Fitting a minibinder to an excisionase-family protein

A site that mixes oily, polar and charged side chains poses an awkward problem: a binder has to cover the nonpolar surface without stranding polar groups away from water. Our target, an excisionase-family DNA binding domain-containing protein from Brevibacterium, offered such a site, with leucines and a tyrosine among threonines and acidic residues.

The target sequence was: MPNTKNSTLTEFPTQTIATAAKTTGLSEITIRRHIANGDLPAYKIGRRVRIADSDLLALYTPIPAYGG

The starting minibinder, 92 residues long, was: SPYISEEMLVRILKLMVRVLAKRVPDDPEAQELLEKGQASDDVLEIARIIHKVLKRHPELLHHVKIQAEVLASYSNVAPEVREVLQKIANGQ

Predicted starting complex, target first:
Amino acid sequence: MPNTKNSTLTEFPTQTIATAAKTTGLSEITIRRHIANGDLPAYKIGRRVRIADSDLLALYTPIPAYGG
Amino acid sequence: SPYISEEMLVRILKLMVRVLAKRVPDDPEAQELLEKGQASDDVLEIARIIHKVLKRHPELLHHVKIQAEVLASYSNVAPEVREVLQKIANGQ
Repeated sequence: MPNTKNSTLTEFPTQTIATAAKTTGLSEITIRRHIANGDLPAYKIGRRVRIADSDLLALYTPIPAYGG
Repeated sequence: SPYISEEMLVRILKLMVRVLAKRVPDDPEAQELLEKGQASDDVLEIARIIHKVLKRHPELLHHVKIQAEVLASYSNVAPEVREVLQKIANGQ
């Protein structure tokens, strides 16, 4: 069920690609790649791309099938 | 991987702080703690701040529980830090 994280639906996405890269230590290219691959939800507000902190945090979890 | 750099550990802990800060209710003491966590570079201090906030607001645990578990599993995390992370993950 894709809606099990209802709290993320109420979080305002305040990160830009630049600040997300700085926060995570990833390159902007890597952030864009995660967005393009569908690994990282992103929101378009006009011409601006915004990213939620909780979705960035989720990049640092093991995928359950890999996880350990 | 079996190890994590201290820089990356700080980054992930601070991101956990940001996630909690957006969800904590109107509680100025918890908000102030989270602001201190955001400004810190001390892994143990940040972990203890997260633990204190979650003791006050245990309903927020599910937002960061998996990350606390993952961080506690890295082989090179200092024992004192691992202990705090395990308490977080266990709701203690």

However plausible they seem, all structures and binding effects here were predicted, and none was measured.

The binder's first helix supplied most of the interface. Met8, Ile12, Leu15, Met16 and Val19 covered a patch around target Leu56, Leu57 and Tyr60, while binder Arg18, Lys22 and Arg23 formed salt bridges with target Asp53 or Glu11. The fourth helix lay against target Leu57, Thr61 and Pro62. Each design was made from, and compared with, the best so far, which I'll call the baseline.

The first design swapped binder Arg11 to Tyr, Lys22 to Tyr and Gln67 to Arg, and was predicted to bind worse. Arg11 had hydrogen-bonded to the backbone of the target's Lys22, the binder's own Lys22 had paired with target Asp53, and Gln67 had touched target Leu57 and Thr61. Losing the salt bridge may have hurt, but the new complex could not be placed reliably.

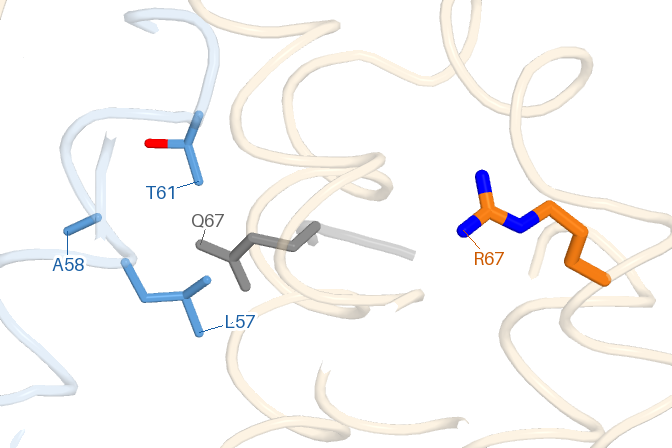
Gln67 to Arg is overlaid on the earlier pose near target Leu57 and Thr61, with the old side chain gray, the new one orange and target residues blue. The close-ups each come from a single predicted structure, whose polar contacts are dashed; the discussion ignores those that don't recur across predictions.

Swapping Ile12 to Leu, Val19 to Ile and Arg23 to Leu was computed to be unfavorable. Ile12 had rested on target Tyr60, and Val19 on target Asp53, Ser54 and Leu57. The new contacts were uncertain, though leucine could not have kept Arg23's salt bridge to target Glu11.

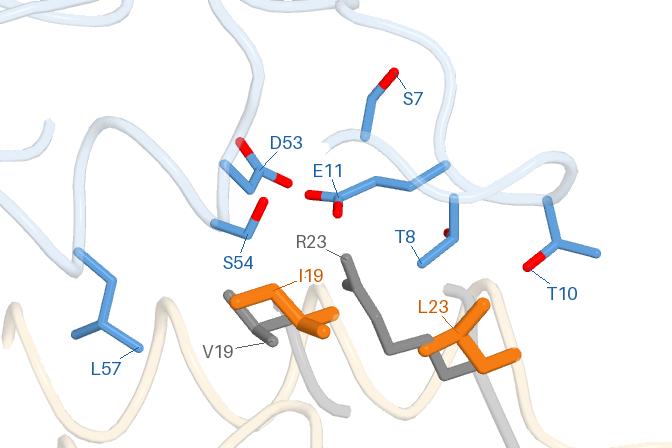
Val19 to Ile and Arg23 to Leu appear with target Glu11, Asp53, Ser54 and Leu57.

With Arg11 to Tyr and Ile12 to Val, the binder was less likely to bind, by the model. No dependable arrangement emerged. Tyrosine may have missed arginine's backbone hydrogen bond, and the shorter valine may have reached target Tyr60 less well.

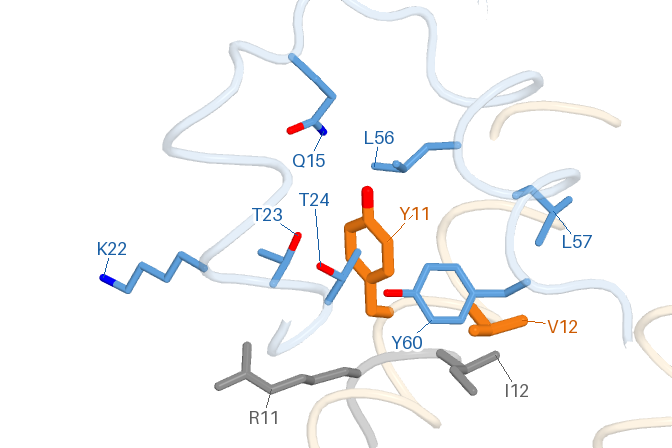
Arg11 to Tyr and Ile12 to Val are shown near target Lys22, Thr24 and Tyr60.

The next design combined Arg11 to Tyr, Met16 to Ile and His63 to Ser, and was predicted to bind more weakly. Met16 had leaned on target Leu57, which His63 only grazed, and the new geometry was unresolved. Tyr11 had now appeared in three setbacks, but never alone, so its share remained unclear.

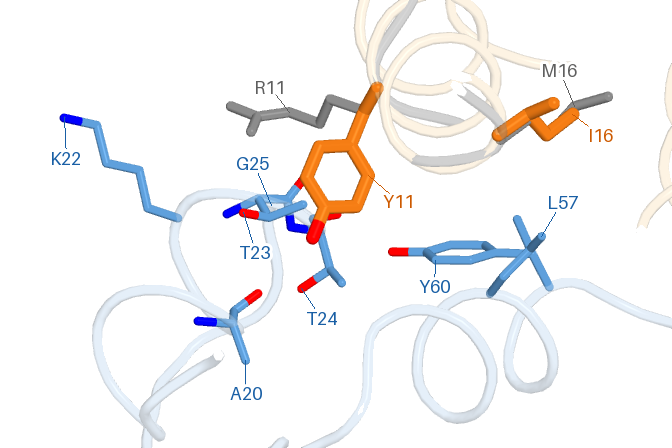
Arg11 to Tyr and Met16 to Ile are overlaid on the earlier pose beside target Lys22, Gly25 and Leu57.

Lys22 to Ala, His63 to Lys and Ile66 to Glu were together computed to be unfavorable. Binder Lys22 had engaged target Glu11, Thr14 and Asp53, and Ile66 had touched target Thr61. Alanine offers neither lysine's reach nor its charge, a possible explanation that the uncertain structure could not confirm.

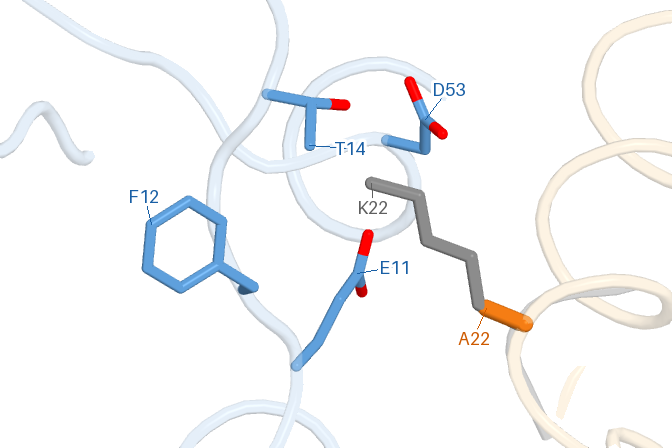
Lys22 to Ala is overlaid on the earlier pose among target Glu11, Thr14 and Asp53.

A design carrying Pro2 to Asn and Glu69 to Arg was predicted to bind better. Neither position, one in a loop and one in the fourth helix, held a steady target contact before or after. Binder Arg11 gained a contact with target Thr24, but the contacts offered no direct explanation. Both swaps entered the baseline.

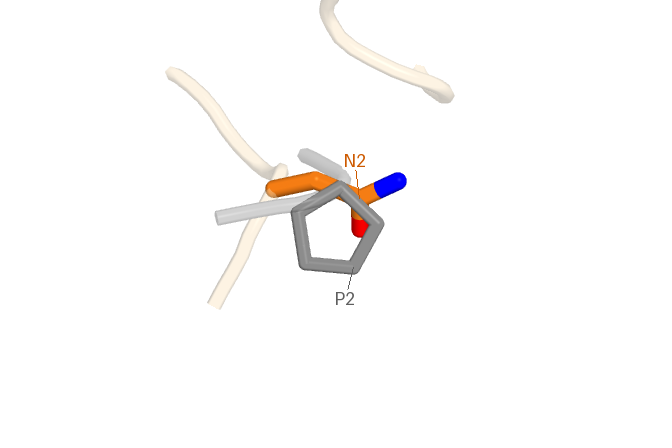
Pro2 to Asn is shown, with no target residue near enough to draw.

Met8 to Glu, Arg11 to Ala and Pro25 to Gly made binding less likely, by the model. Met8 had lain against target Thr24 and Tyr60, and Arg11 along target Lys22, Thr24 and Gly25, while the loop residue Pro25 had no steady partner. Placement was unreliable, but putting a charge by the aromatic ring and shortening arginine could both have been costly.

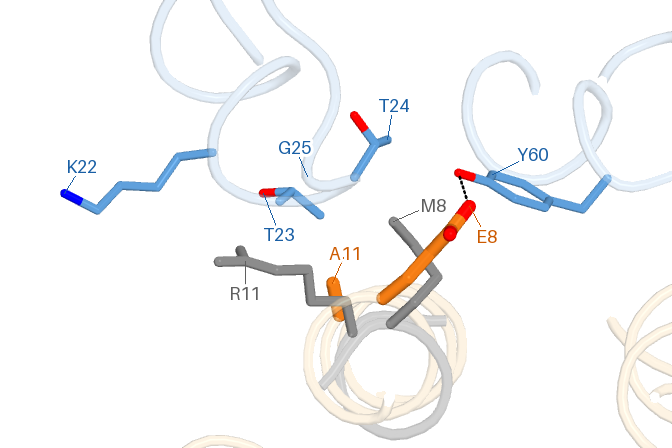
Arg11 to Ala and Met8 to Glu appear beside target Lys22, Thr24 and Tyr60.

Next came Met16 to Leu, Arg23 to Lys and Ile66 to Val, a design predicted to bind far worse. The original residues had met target Leu57, Glu11 and Thr61, respectively, and their replacements could not be located with confidence. Each swap preserved chemical class, which suggested that exact shape or reach mattered somewhere among them.

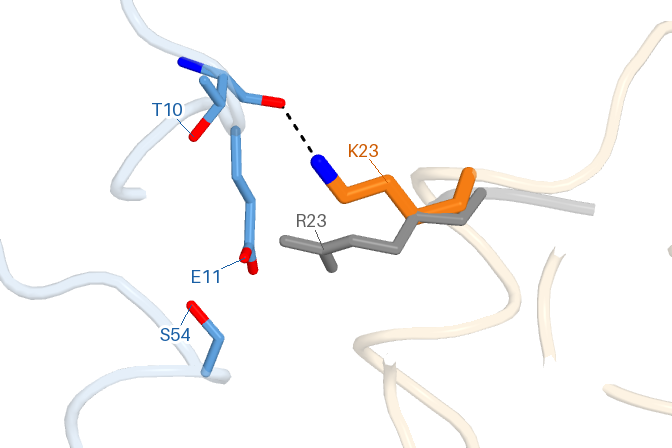
Arg23 to Lys is drawn with target Thr10, Glu11 and Ser54.

Changing Met8 to Gly, Ile50 to Val and Gln67 to Pro was computed to be unfavorable. Glycine removed a side chain that had touched target Thr24 and Tyr60. Gln67 had contacted target Leu57 and Tyr60, while Ile50, in the third helix, had no lasting contact. Glycine and proline can both unsettle helices, but no trustworthy complex was available to show the cause.

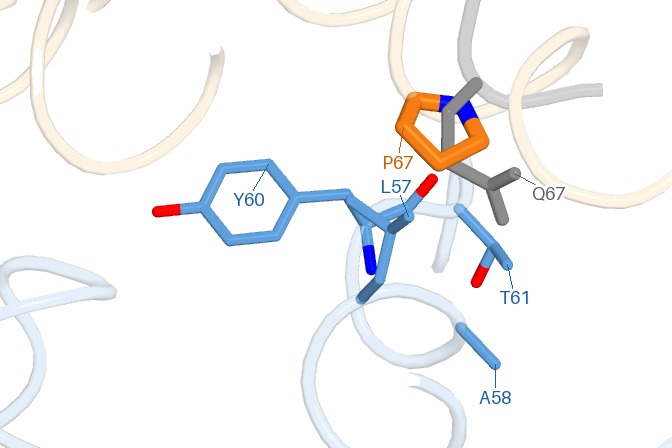
Gln67 to Pro is shown near target Leu57, Tyr60 and Thr61.

The design with Arg11 to Phe, Ile12 to Val and Gln67 to Asp was predicted to bind much more weakly. Its docking was uncertain. Phenylalanine's side chain cannot donate arginine's hydrogen bond, and a smaller residue at 12 and an acid at 67 may have suited target Tyr60 and Leu57 poorly.

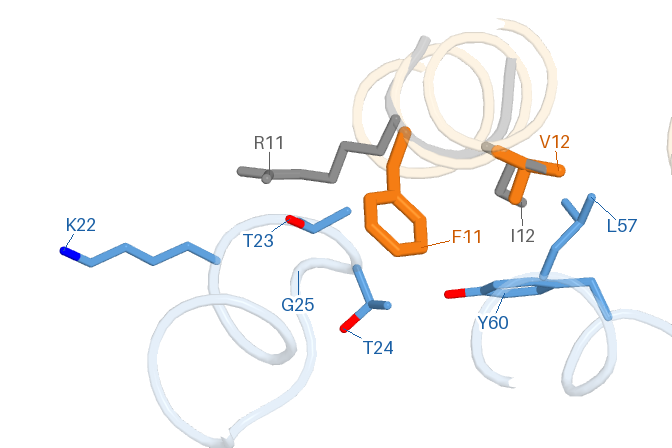
Arg11 to Phe and Ile12 to Val are overlaid on the earlier pose near target Lys22, Thr24 and Tyr60.

After Pro25 to Gln, Ile66 to Tyr and Val70 to Asp, the model judged binding less likely. Ile66 had touched target Thr61, and Val70 both Thr61 and Pro62. The new interface was unresolved, but aspartate would plausibly pay a price for shedding water against a proline ring.

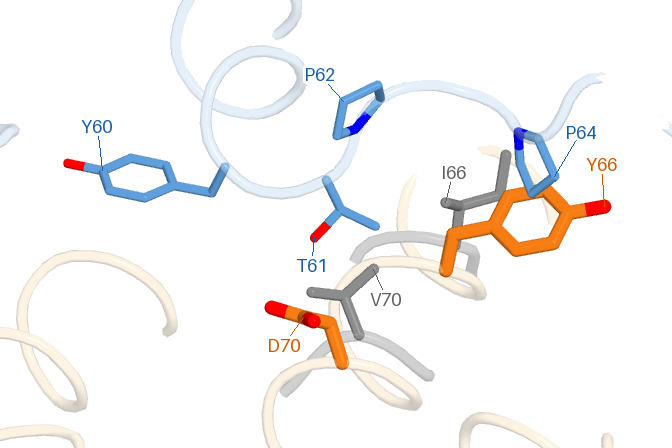
Val70 to Asp and Ile66 to Tyr appear with target Tyr60, Thr61 and Pro62.

Gln38 to Leu with Ile66 to Pro was computed to be favorable. Position 38, in the second helix, had no steady target contact either way, and position 66 lost its hold on target Thr61. The contacts therefore did not explain the gain. Both swaps were carried forward.

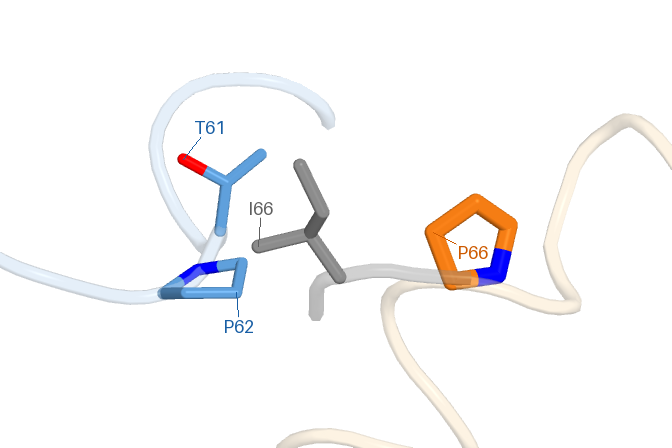
Ile66 to Pro is drawn beside target Thr61 and Pro62.

On that baseline, Ile12 to Leu and Glu32 to Arg gave a design predicted to bind worse. Leucine rested on target Tyr60 as isoleucine had, and position 32, in the second helix, made no regular contact in either form. The reason was not apparent.

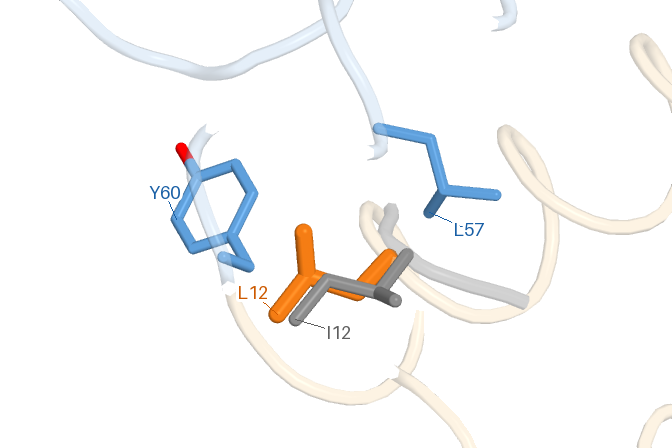
Ile12 to Leu is shown with target Leu57 and Tyr60.

With Met8 to Thr, Ile12 to Leu and Gln67 to Pro, the binder was predicted to bind far more tightly. Met8 had by now only brushed target Thr24 and Tyr60, whereas threonine settled against Thr24. Leu12 kept target Tyr60 and added Thr23 and Thr24. Pro67 stayed against target Leu57, giving up glutamine's hydrogen bond to that backbone and its Tyr60 contact.

Elsewhere, binder Arg23 gained a hydrogen bond to target Ser54, and Arg11 left target Gly25 to press against target Lys22, despite their like charges. Binder Lys22 lost its hydrogen bond to target Thr14, and Arg18 kept only its salt bridge to target Asp53. The interface seemed to have resettled. Since Leu12 and Pro67 had both appeared in unfavorable designs, the benefit probably depended on context. All three swaps joined the baseline.

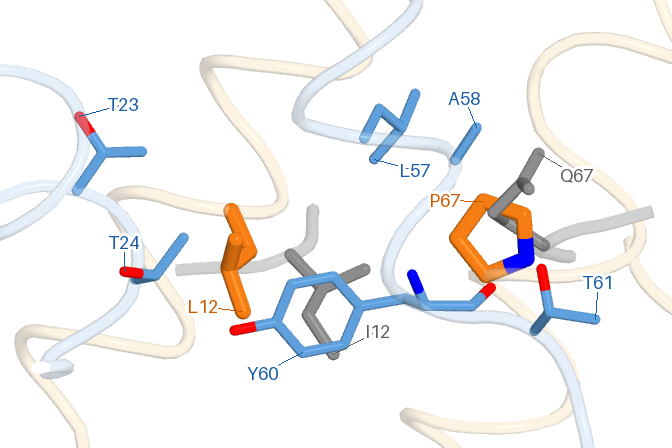
Gln67 to Pro and Ile12 to Leu appear among target Thr23, Thr24, Leu57 and Tyr60.

Leu12 to Glu and Arg18 to Leu were computed to be strongly unfavorable. Leu12 had spanned target Thr23, Thr24 and Tyr60, and Arg18 had paired with target Asp53. No reliable complex emerged, but an acid in a packing position and a hydrocarbon facing an acid were both plausible mismatches.

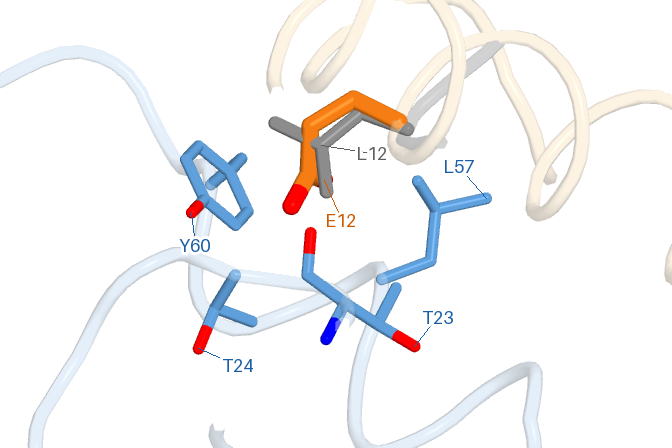
Leu12 to Glu is overlaid on the earlier pose near target Thr23, Thr24 and Tyr60.

Thr8 to Ser and Pro66 to Glu left the design far less likely to bind, by the model. Threonine had sat against target Thr24, whereas serine, a methyl group smaller, merely skimmed Thr23, Thr24 and Gly25. Pro66 had grazed target Tyr60, Thr61 and Pro62, and glutamate now lay against Pro62. Either the lost methyl or the lost backbone constraint might have mattered.

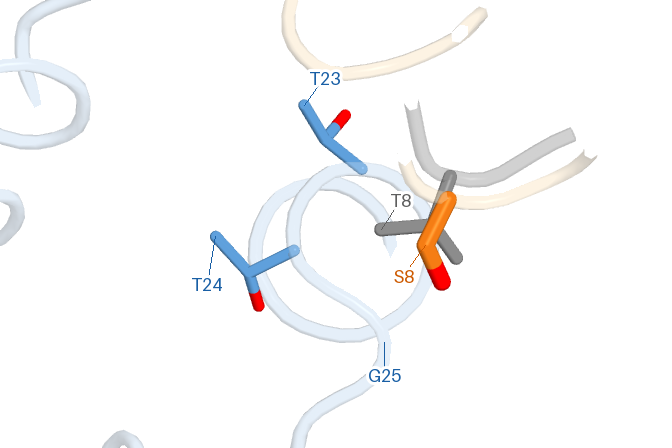
Thr8 to Ser is drawn with target Thr23, Thr24 and Gly25.

The best design overall carried Pro2 to Asn, Met8 to Thr, Ile12 to Leu, Gln38 to Leu, Ile66 to Pro, Gln67 to Pro and Glu69 to Arg. It was predicted to bind far better than the start, with a confidently modelled interface.

Its sequence was: SNYISEETLVRLLKLMVRVLAKRVPDDPEAQELLEKGLASDDVLEIARIIHKVLKRHPELLHHVKPPARVLASYSNVAPEVREVLQKIANGQ

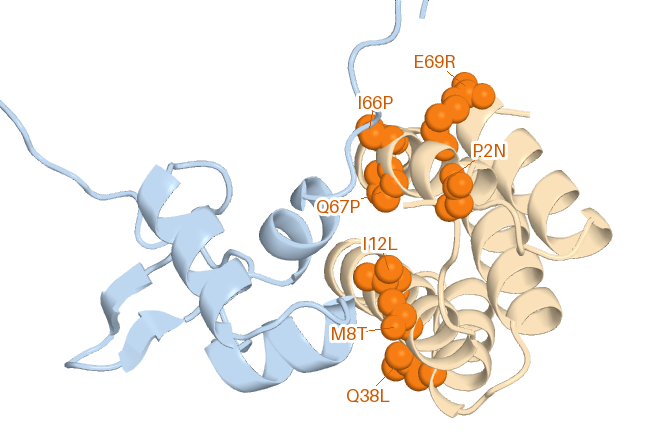
The final complex is shown with the target pale blue, the binder pale orange and side chains that differ from the start as orange spheres.

What did this target want? The predictions favored a nonpolar stripe of binder Leu12, Leu15, Met16 and Val19 over target Thr23, Leu56, Leu57 and Tyr60, with binder Thr8 against target Thr24. Beside it they favored long basic side chains at binder positions 18, 22 and 23, facing target Asp53 and Glu11, and arginine retained at 11. On the fourth helix, Pro67 met target Leu57, while Arg69 and Val70 covered target Pro62, with Pro66 alongside.

The predictions disfavored designs that removed those positive charges, put aromatic rings at 11, shrank position 8 to glycine or serine, or placed acids at 8, 12, 66, 67 or 70. Because every swap came with others, these preferences applied most securely to the combinations tried.